A nanobody against a Kordiimonas YciI family protein

The nanobody covers a helical stretch of its target, a YciI family protein from Kordiimonas sp., together with the neighboring strands and loops. The helical surface mixes greasy and charged side chains, while the strands offer a largely hydrophobic patch with an aspartate beside it. All structures and binding outcomes here are computed predictions, not laboratory measurements.

The target sequence: MRVMILIKADKNTEAGVPPTEQLLTDMMRFNEELVNAGVMQTGDGLTPTSQGARVHFTTEGRTVETGPFPELGQLICGFWLWKVDSLEDAISWVKKCPMPLDDRAELEIRPLYEIEDLGEAATPELVEKNDELRRRTQSAA

The starting nanobody: EVQLVESGGGLVQTGDSLRLSCAASGSISGYAAMAWFRQAPGKQRELVARVMNSGSAEYADFAKVRFTISRDTAKQTVYLQMSSLRPEDTAVYYCAVLGMFRVYWGQGTQVTVSS

Predicted complex (target, then binder):
Amino acid sequence: MRVMILIKADKNTEAGVPPTEQLLTDMMRFNEELVNAGVMQTGDGLTPTSQGARVHFTTEGRTVETGPFPELGQLICGFWLWKVDSLEDAISWVKKCPMPLDDRAELEIRPLYEIEDLGEAATPELVEKNDELRRRTQSAA
Amino acid sequence: EVQLVESGGGLVQTGDSLRLSCAASGSISGYAAMAWFRQAPGKQRELVARVMNSGSAEYADFAKVRFTISRDTAKQTVYLQMSSLRPEDTAVYYCAVLGMFRVYWGQGTQVTVSS
Repeated sequence: MRVMILIKADKNTEAGVPPTEQLLTDMMRFNEELVNAGVMQTGDGLTPTSQGARVHFTTEGRTVETGPFPELGQLICGFWLWKVDSLEDAISWVKKCPMPLDDRAELEIRPLYEIEDLGEAATPELVEKNDELRRRTQSAA
Repeated sequence: EVQLVESGGGLVQTGDSLRLSCAASGSISGYAAMAWFRQAPGKQRELVARVMNSGSAEYADFAKVRFTISRDTAKQTVYLQMSSLRPEDTAVYYCAVLGMFRVYWGQGTQVTVSS
């Protein structure tokens, strides 16, 4: 199964404070374990929300809100995409992450939908279109 | 975007030496290390060596004696000097840039060691 791991921001990441050399070393070693286990698919860090924007969609139009955003405990500073056998497998890996040395650190685990999981909306035609689009996106490698 | 280009692979004989080279395009100033991994046929990709931004190096046990990693920070280039090569060192060697949340990969360079 594929899961997204959402790494929550704190005040340091939102202020653009670089990680310590120790944290970088520990996270790099963890990423190597994920690679060696075949779990790592992709991932990246996100810049502070001061460099970002939100687009609000309403019946009256589309408006832009530029950062920074105030919802500190809800903001994301990084992500992974993992391939794991189960949610329990993903939880076991997340527990090994060195990131939560603070009392308030949080990683959220979200299984990805496959188009076949969408029930009646997943018509044979929609499944074929989705497979075509995935092939085109992956071939751009 | 970071792109990695490896070079220096090839066919060599047991006991020979090779020097692998990898240049990064784009900024890597926010990443922790550059590294070499290898993947033999039918095996998982494994760390060979890494060099940190601080200049310190770490090696897998099989590489500690025979391989040396080094880095040219100005050129954003990492090197792997391999000596006393053995048939079991036959693999695709991948350059990597190691970050907080991601590993960037090169396309790999083949090293084949004949007996």

Numbering runs sequentially along each chain, without an antibody scheme. Mutations always belong to the binder, and each mutant is built from the working design, the best so far.

At the start, the binder's CDR3 lays M100 against target P19, L23, L24 and M27, and F101 against the strands. In CDR2, R50 and E58 form salt bridges with target E32 and R29, respectively.

Judged against the working design, S54E with F101L and R102P confers greatly diminished predicted binding. No reliable pose emerges. Previously, S54 hydrogen-bonded to target E21, F101 lay against target I7 and W80, and R102 touched target G43. Glutamate might repel E21 and proline might distort CDR3, but their effects cannot be separated.

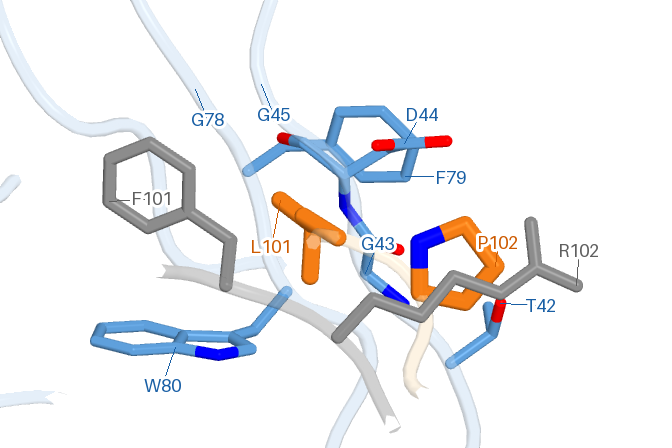
F101L and R102P, overlaid on the earlier pose near target G43, D44 and W80, with old side chains gray, new ones orange and target residues blue. Throughout, dashed lines are the polar contacts of just the one model drawn; the discussion ignores those that don't recur across predictions.

The Y31D, R102K variant is predicted to engage the target less strongly than the working design. Y31, in CDR1, only grazed target D44, and lysine keeps the charge of R102. The mutant's placement is uncertain, and the old contacts offer little explanation.

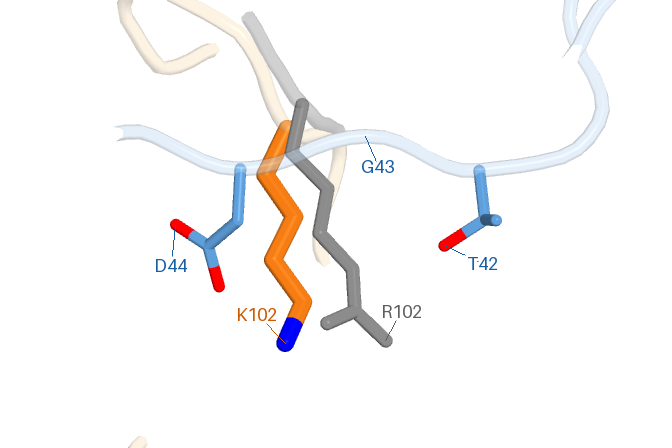
R102K near target T42, G43 and D44.

Compared with the working design, the binder carrying S54G and L98R shows a large predicted loss of affinity. It has no dependable pose. Glycine removes the hydroxyl that bonded to target E21, while arginine puts a charge where CDR3's L98 met the nonpolar target M28. Either could be costly.

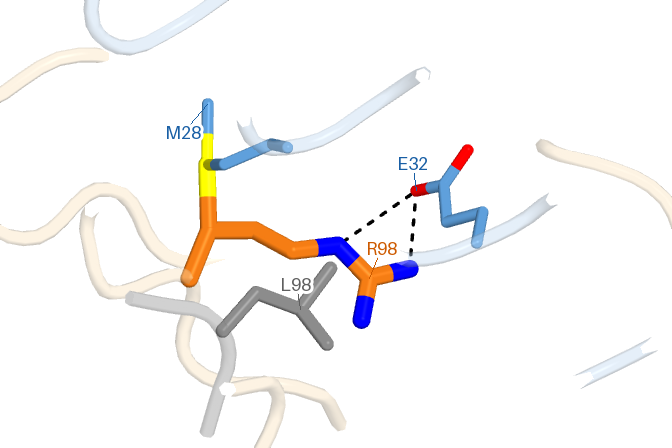
L98R near target M28 and E32.

F101V with V103I confers improved predicted binding. The smaller V101 keeps target I7 and W80 within reach, though it loses contact with M27 and the backbone hydrogen bond to W80. I103 rests on target N31, which valine scarcely reached, and framework L47 gains a backbone hydrogen bond to target N36. Closer seating along the helix may explain the gain. Both mutations enter the working design.

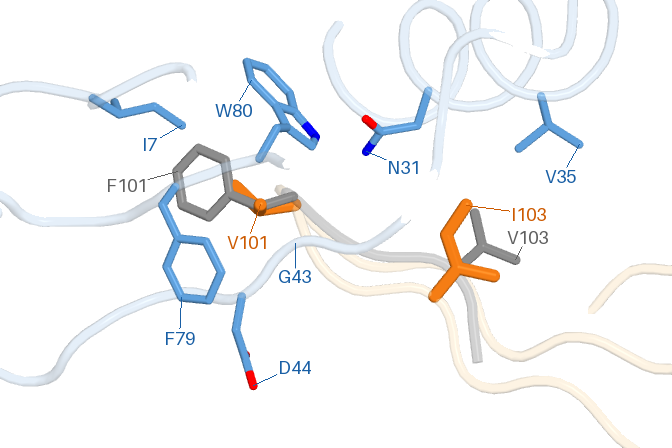
F101V and V103I near target I7, N31, V35 and W80.

The R50T, E58P variant is predicted to engage the target far less strongly than the working design. No credible pose is found. Neither new side chain is charged, so the salt bridges to target E32 and R29 cannot form, and proline may also disturb the binder's backbone.

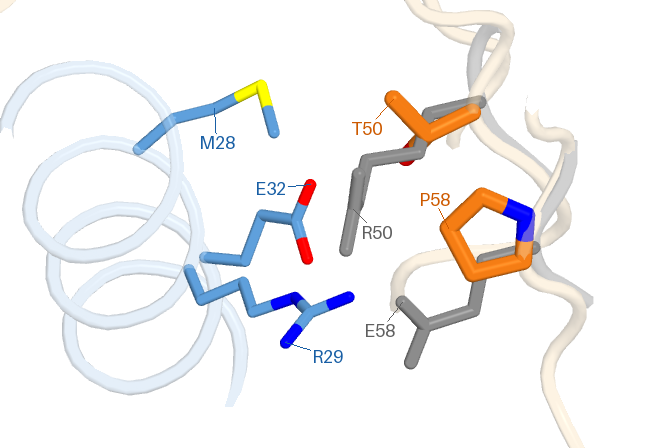
R50T and E58P, overlaid on the earlier pose near target M28, R29 and E32.

The binder carrying E58D and L98D shows a steep drop in predicted affinity. Its position is unresolved. D58 keeps its charge but has less reach toward target R29. D98 places an acid where leucine touched target M28 and the acidic E32, plausibly a poor match for both.

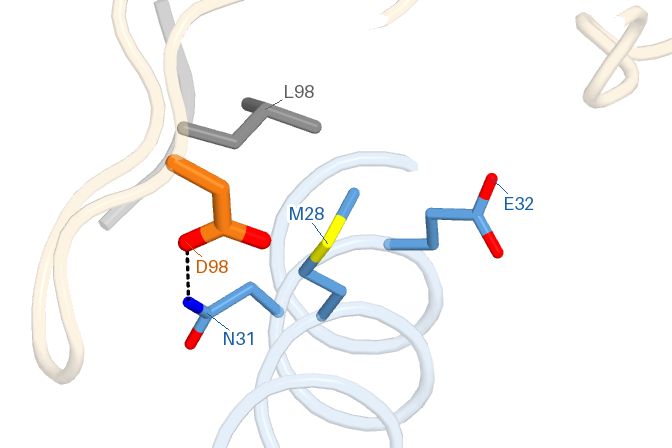
L98D near target M28, N31 and E32.

Y31D with L98M confers greatly improved predicted binding. D31 settles against target L24, which tyrosine only brushed, and M98 retains contact with target M28. Binder M52 and I103 pick up target L24 and M40, respectively, although A32 loses its contacts and G99 its hydrogen bond to target N31. Flexible methionine may let the surfaces fit better, but Y31D has also appeared in a weaker mutant, and neither mutation is isolated. Both are carried forward.

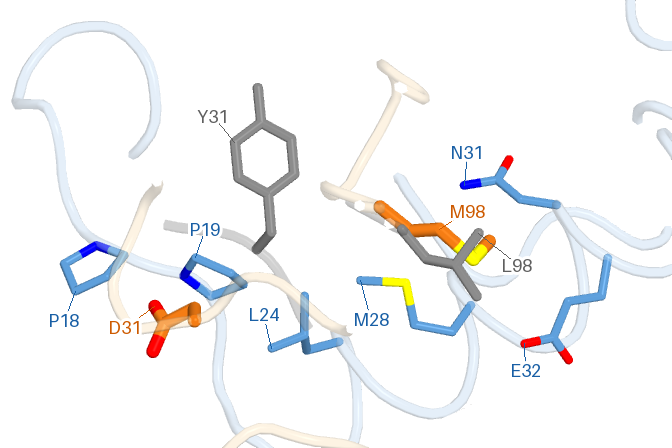
L98M and Y31D near target L24, M28 and E32.

The S54Y, V101F variant is predicted to engage the target much less strongly than the working design. Y54 contacts and hydrogen-bonds to target E21, now barely within serine's reach, and F101 regains target M27 and G45. However, binder M52 leaves target L24 and T25, and I103 leaves M40. Local gains may come at the expense of fit elsewhere.

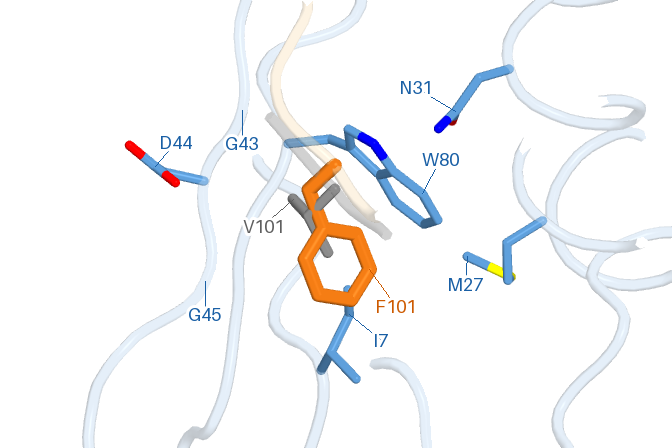
V101F near target I7, M27, G45 and W80.

The binder carrying M100V and R102Y shows a large predicted loss of affinity. The shorter V100 no longer reaches target L23. In the working design, R102 now forms a salt bridge with target D44, whereas Y102 only leans against it. New hydrogen bonds from binder G99 and Y104 apparently do not compensate.

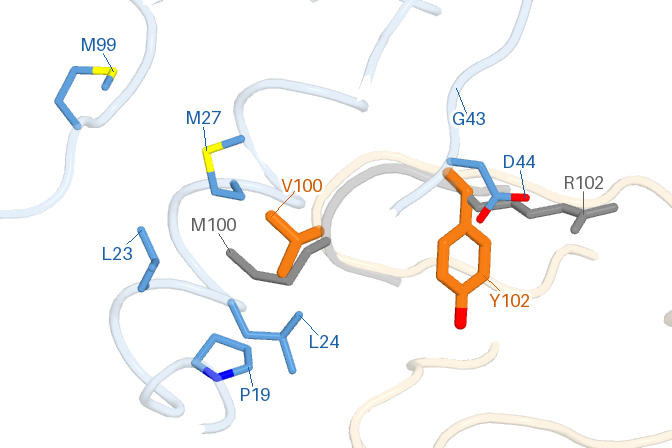
M100V and R102Y near target L23, L24, M27 and D44.

R50K with R102N confers sharply diminished predicted binding. K50 keeps the salt bridge to target E32 but lacks arginine's packing against M28 and E32. The neutral N102 touches target D44 without a salt bridge. Both shape and charge may matter at these arginines.

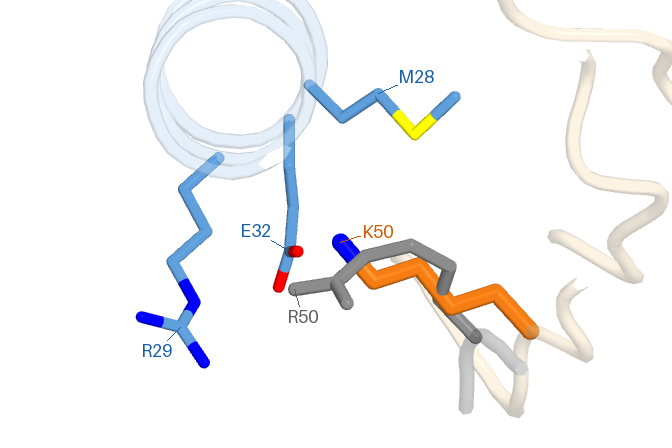
R50K near target M28, R29 and E32.

The D31I, R50V variant is predicted to engage the target far less strongly than the working design. I31 holds no stable contact where aspartate met target L24. V50 still touches target M28 but cannot pair with E32. The whole binder shifts, perhaps because that bridge helped hold it in register.

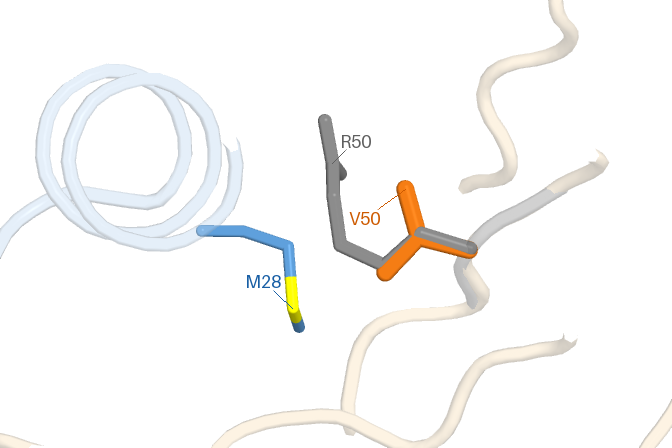
R50V near target M28, with the old binder overlaid on the new pose.

The binder carrying S54F, G99T and V101F shows a predicted gain in affinity. F54 lies against target E21, and F101 spreads onto target M27, G45 and G78. T99, like glycine, only skims target M28 and N31. The much weaker S54Y, V101F mutant differs only in a hydroxyl at 54 and the residue at 99, so restoring F101 cannot be the whole explanation. Threonine might steady CDR3, though the contacts do not show this. All three mutations join the working design.

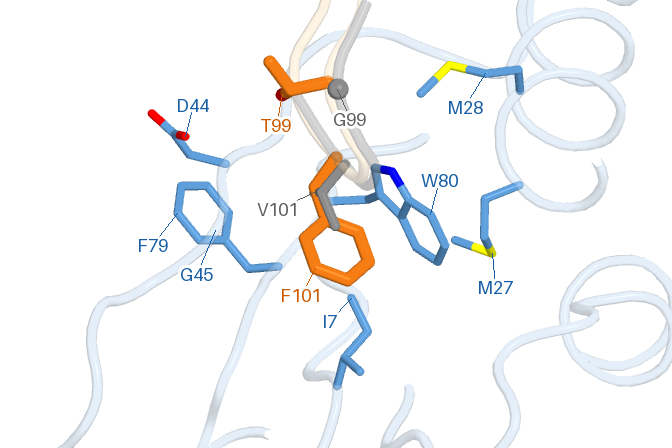
V101F and G99T near target I7, M27, M28 and W80.

E58R with M98Y and T99R confers diminished predicted binding. R58 forms a salt bridge with target E32 but sits near the like-charged R29, formerly its position's partner. Y98 adds a hydrogen bond to E32, and R99 hardly touches the target. Binder A33 and R50 lose contact with target M28, so repulsion and poorer packing may outweigh the new bonds.

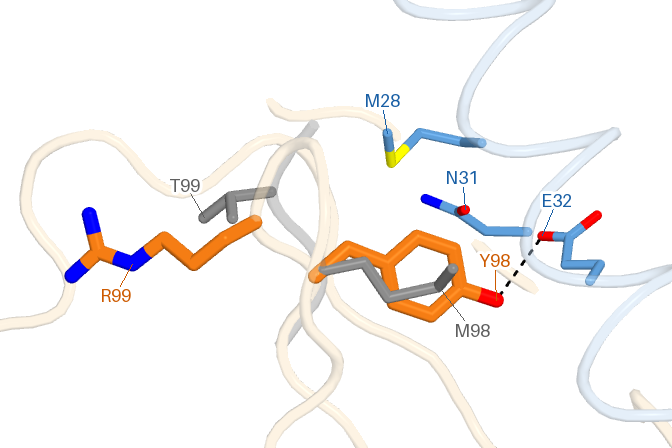
M98Y and T99R near target M28, N31 and E32.

The A33V, F54I, F101V variant is predicted to engage the target much less strongly than the working design. No trustworthy pose results. Valine served at 101 earlier, so suspicion also falls on crowding where A33 met target M28, or on removing the ring beside target E21.

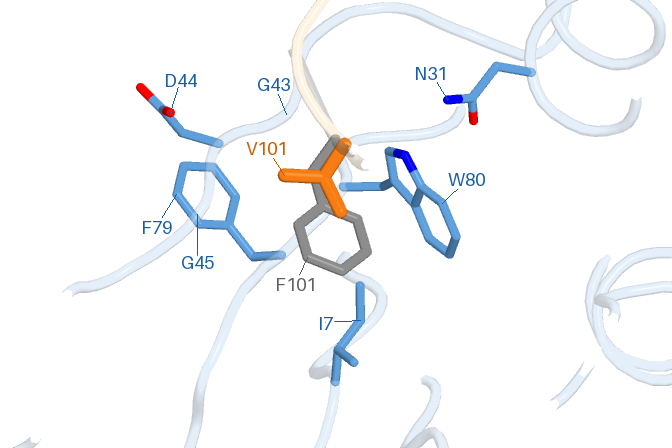
F101V near target I7, D44 and W80.

The binder carrying M100S and F101T shows a large predicted loss of affinity. It cannot be placed with confidence. Small polar side chains replace those covering target L23, L24, M27, I7 and W80, probably removing much of the hydrophobic anchor.

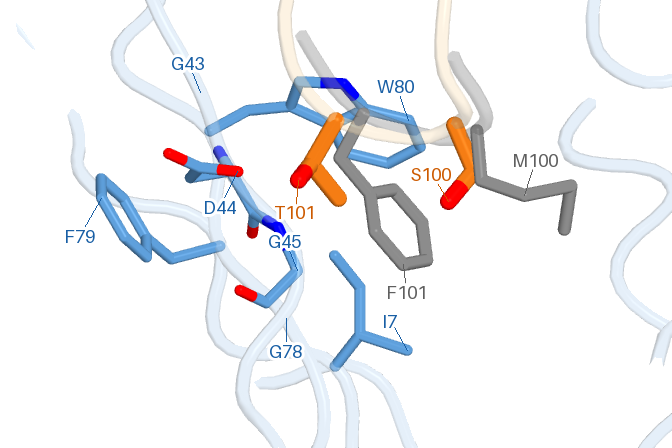
F101T and M100S, overlaid on the earlier pose near target I7, G78 and W80.

F54S with F101M confers greatly diminished predicted binding. S54 trades ring contact for a hydrogen bond to target E21. M101 forms a backbone hydrogen bond to target W80 but leaves M27, G45 and G78, while framework L47 loses target E32 and N36. Again, added hydrogen bonds seem not to repay lost packing.

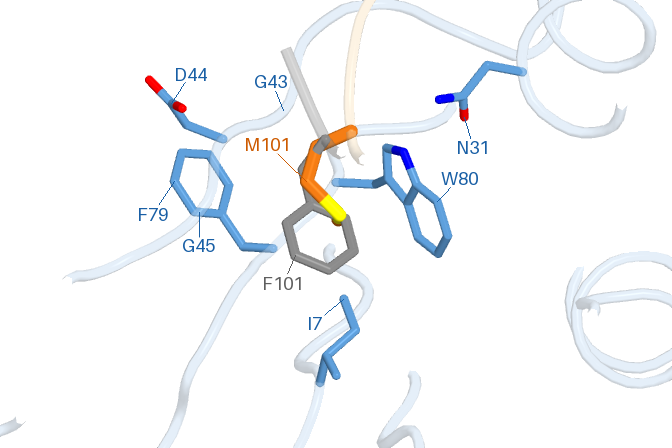
F101M near target I7, D44, F79 and W80.

The best design overall carries Y31D, S54F, L98M, G99T and V103I, with F101 restored. It has a confidently modelled interface and is predicted to bind far better than the start.

Its sequence: EVQLVESGGGLVQTGDSLRLSCAASGSISGDAAMAWFRQAPGKQRELVARVMNFGSAEYADFAKVRFTISRDTAKQTVYLQMSSLRPEDTAVYYCAVMTMFRIYWGQGTQVTVSS

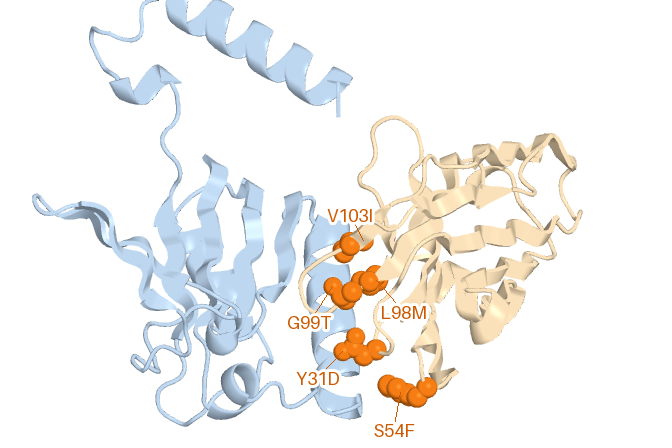
The final complex, with the target pale blue, the binder pale orange and side chains differing from the start as orange spheres.

For this target, the predictions favor a hydrophobic CDR3: methionine at 98 against target M28, methionine at 100 against L23, L24 and M27, and phenylalanine, or in some backgrounds valine, at 101 against I7 and W80. Around it, they favor binder R50, E58 and R102 paired with target E32, R29 and D44, respectively. The preferred design also sets D31 against target L24 and F54 against E21, and keeps A33 small beside M28.

The predictions argue against a charge at 98, small polar residues at 100 and 101, replacing the salt-bridging residues, and trading packing for hydrogen bonds. Because every mutant combines mutations, these preferences remain inferences.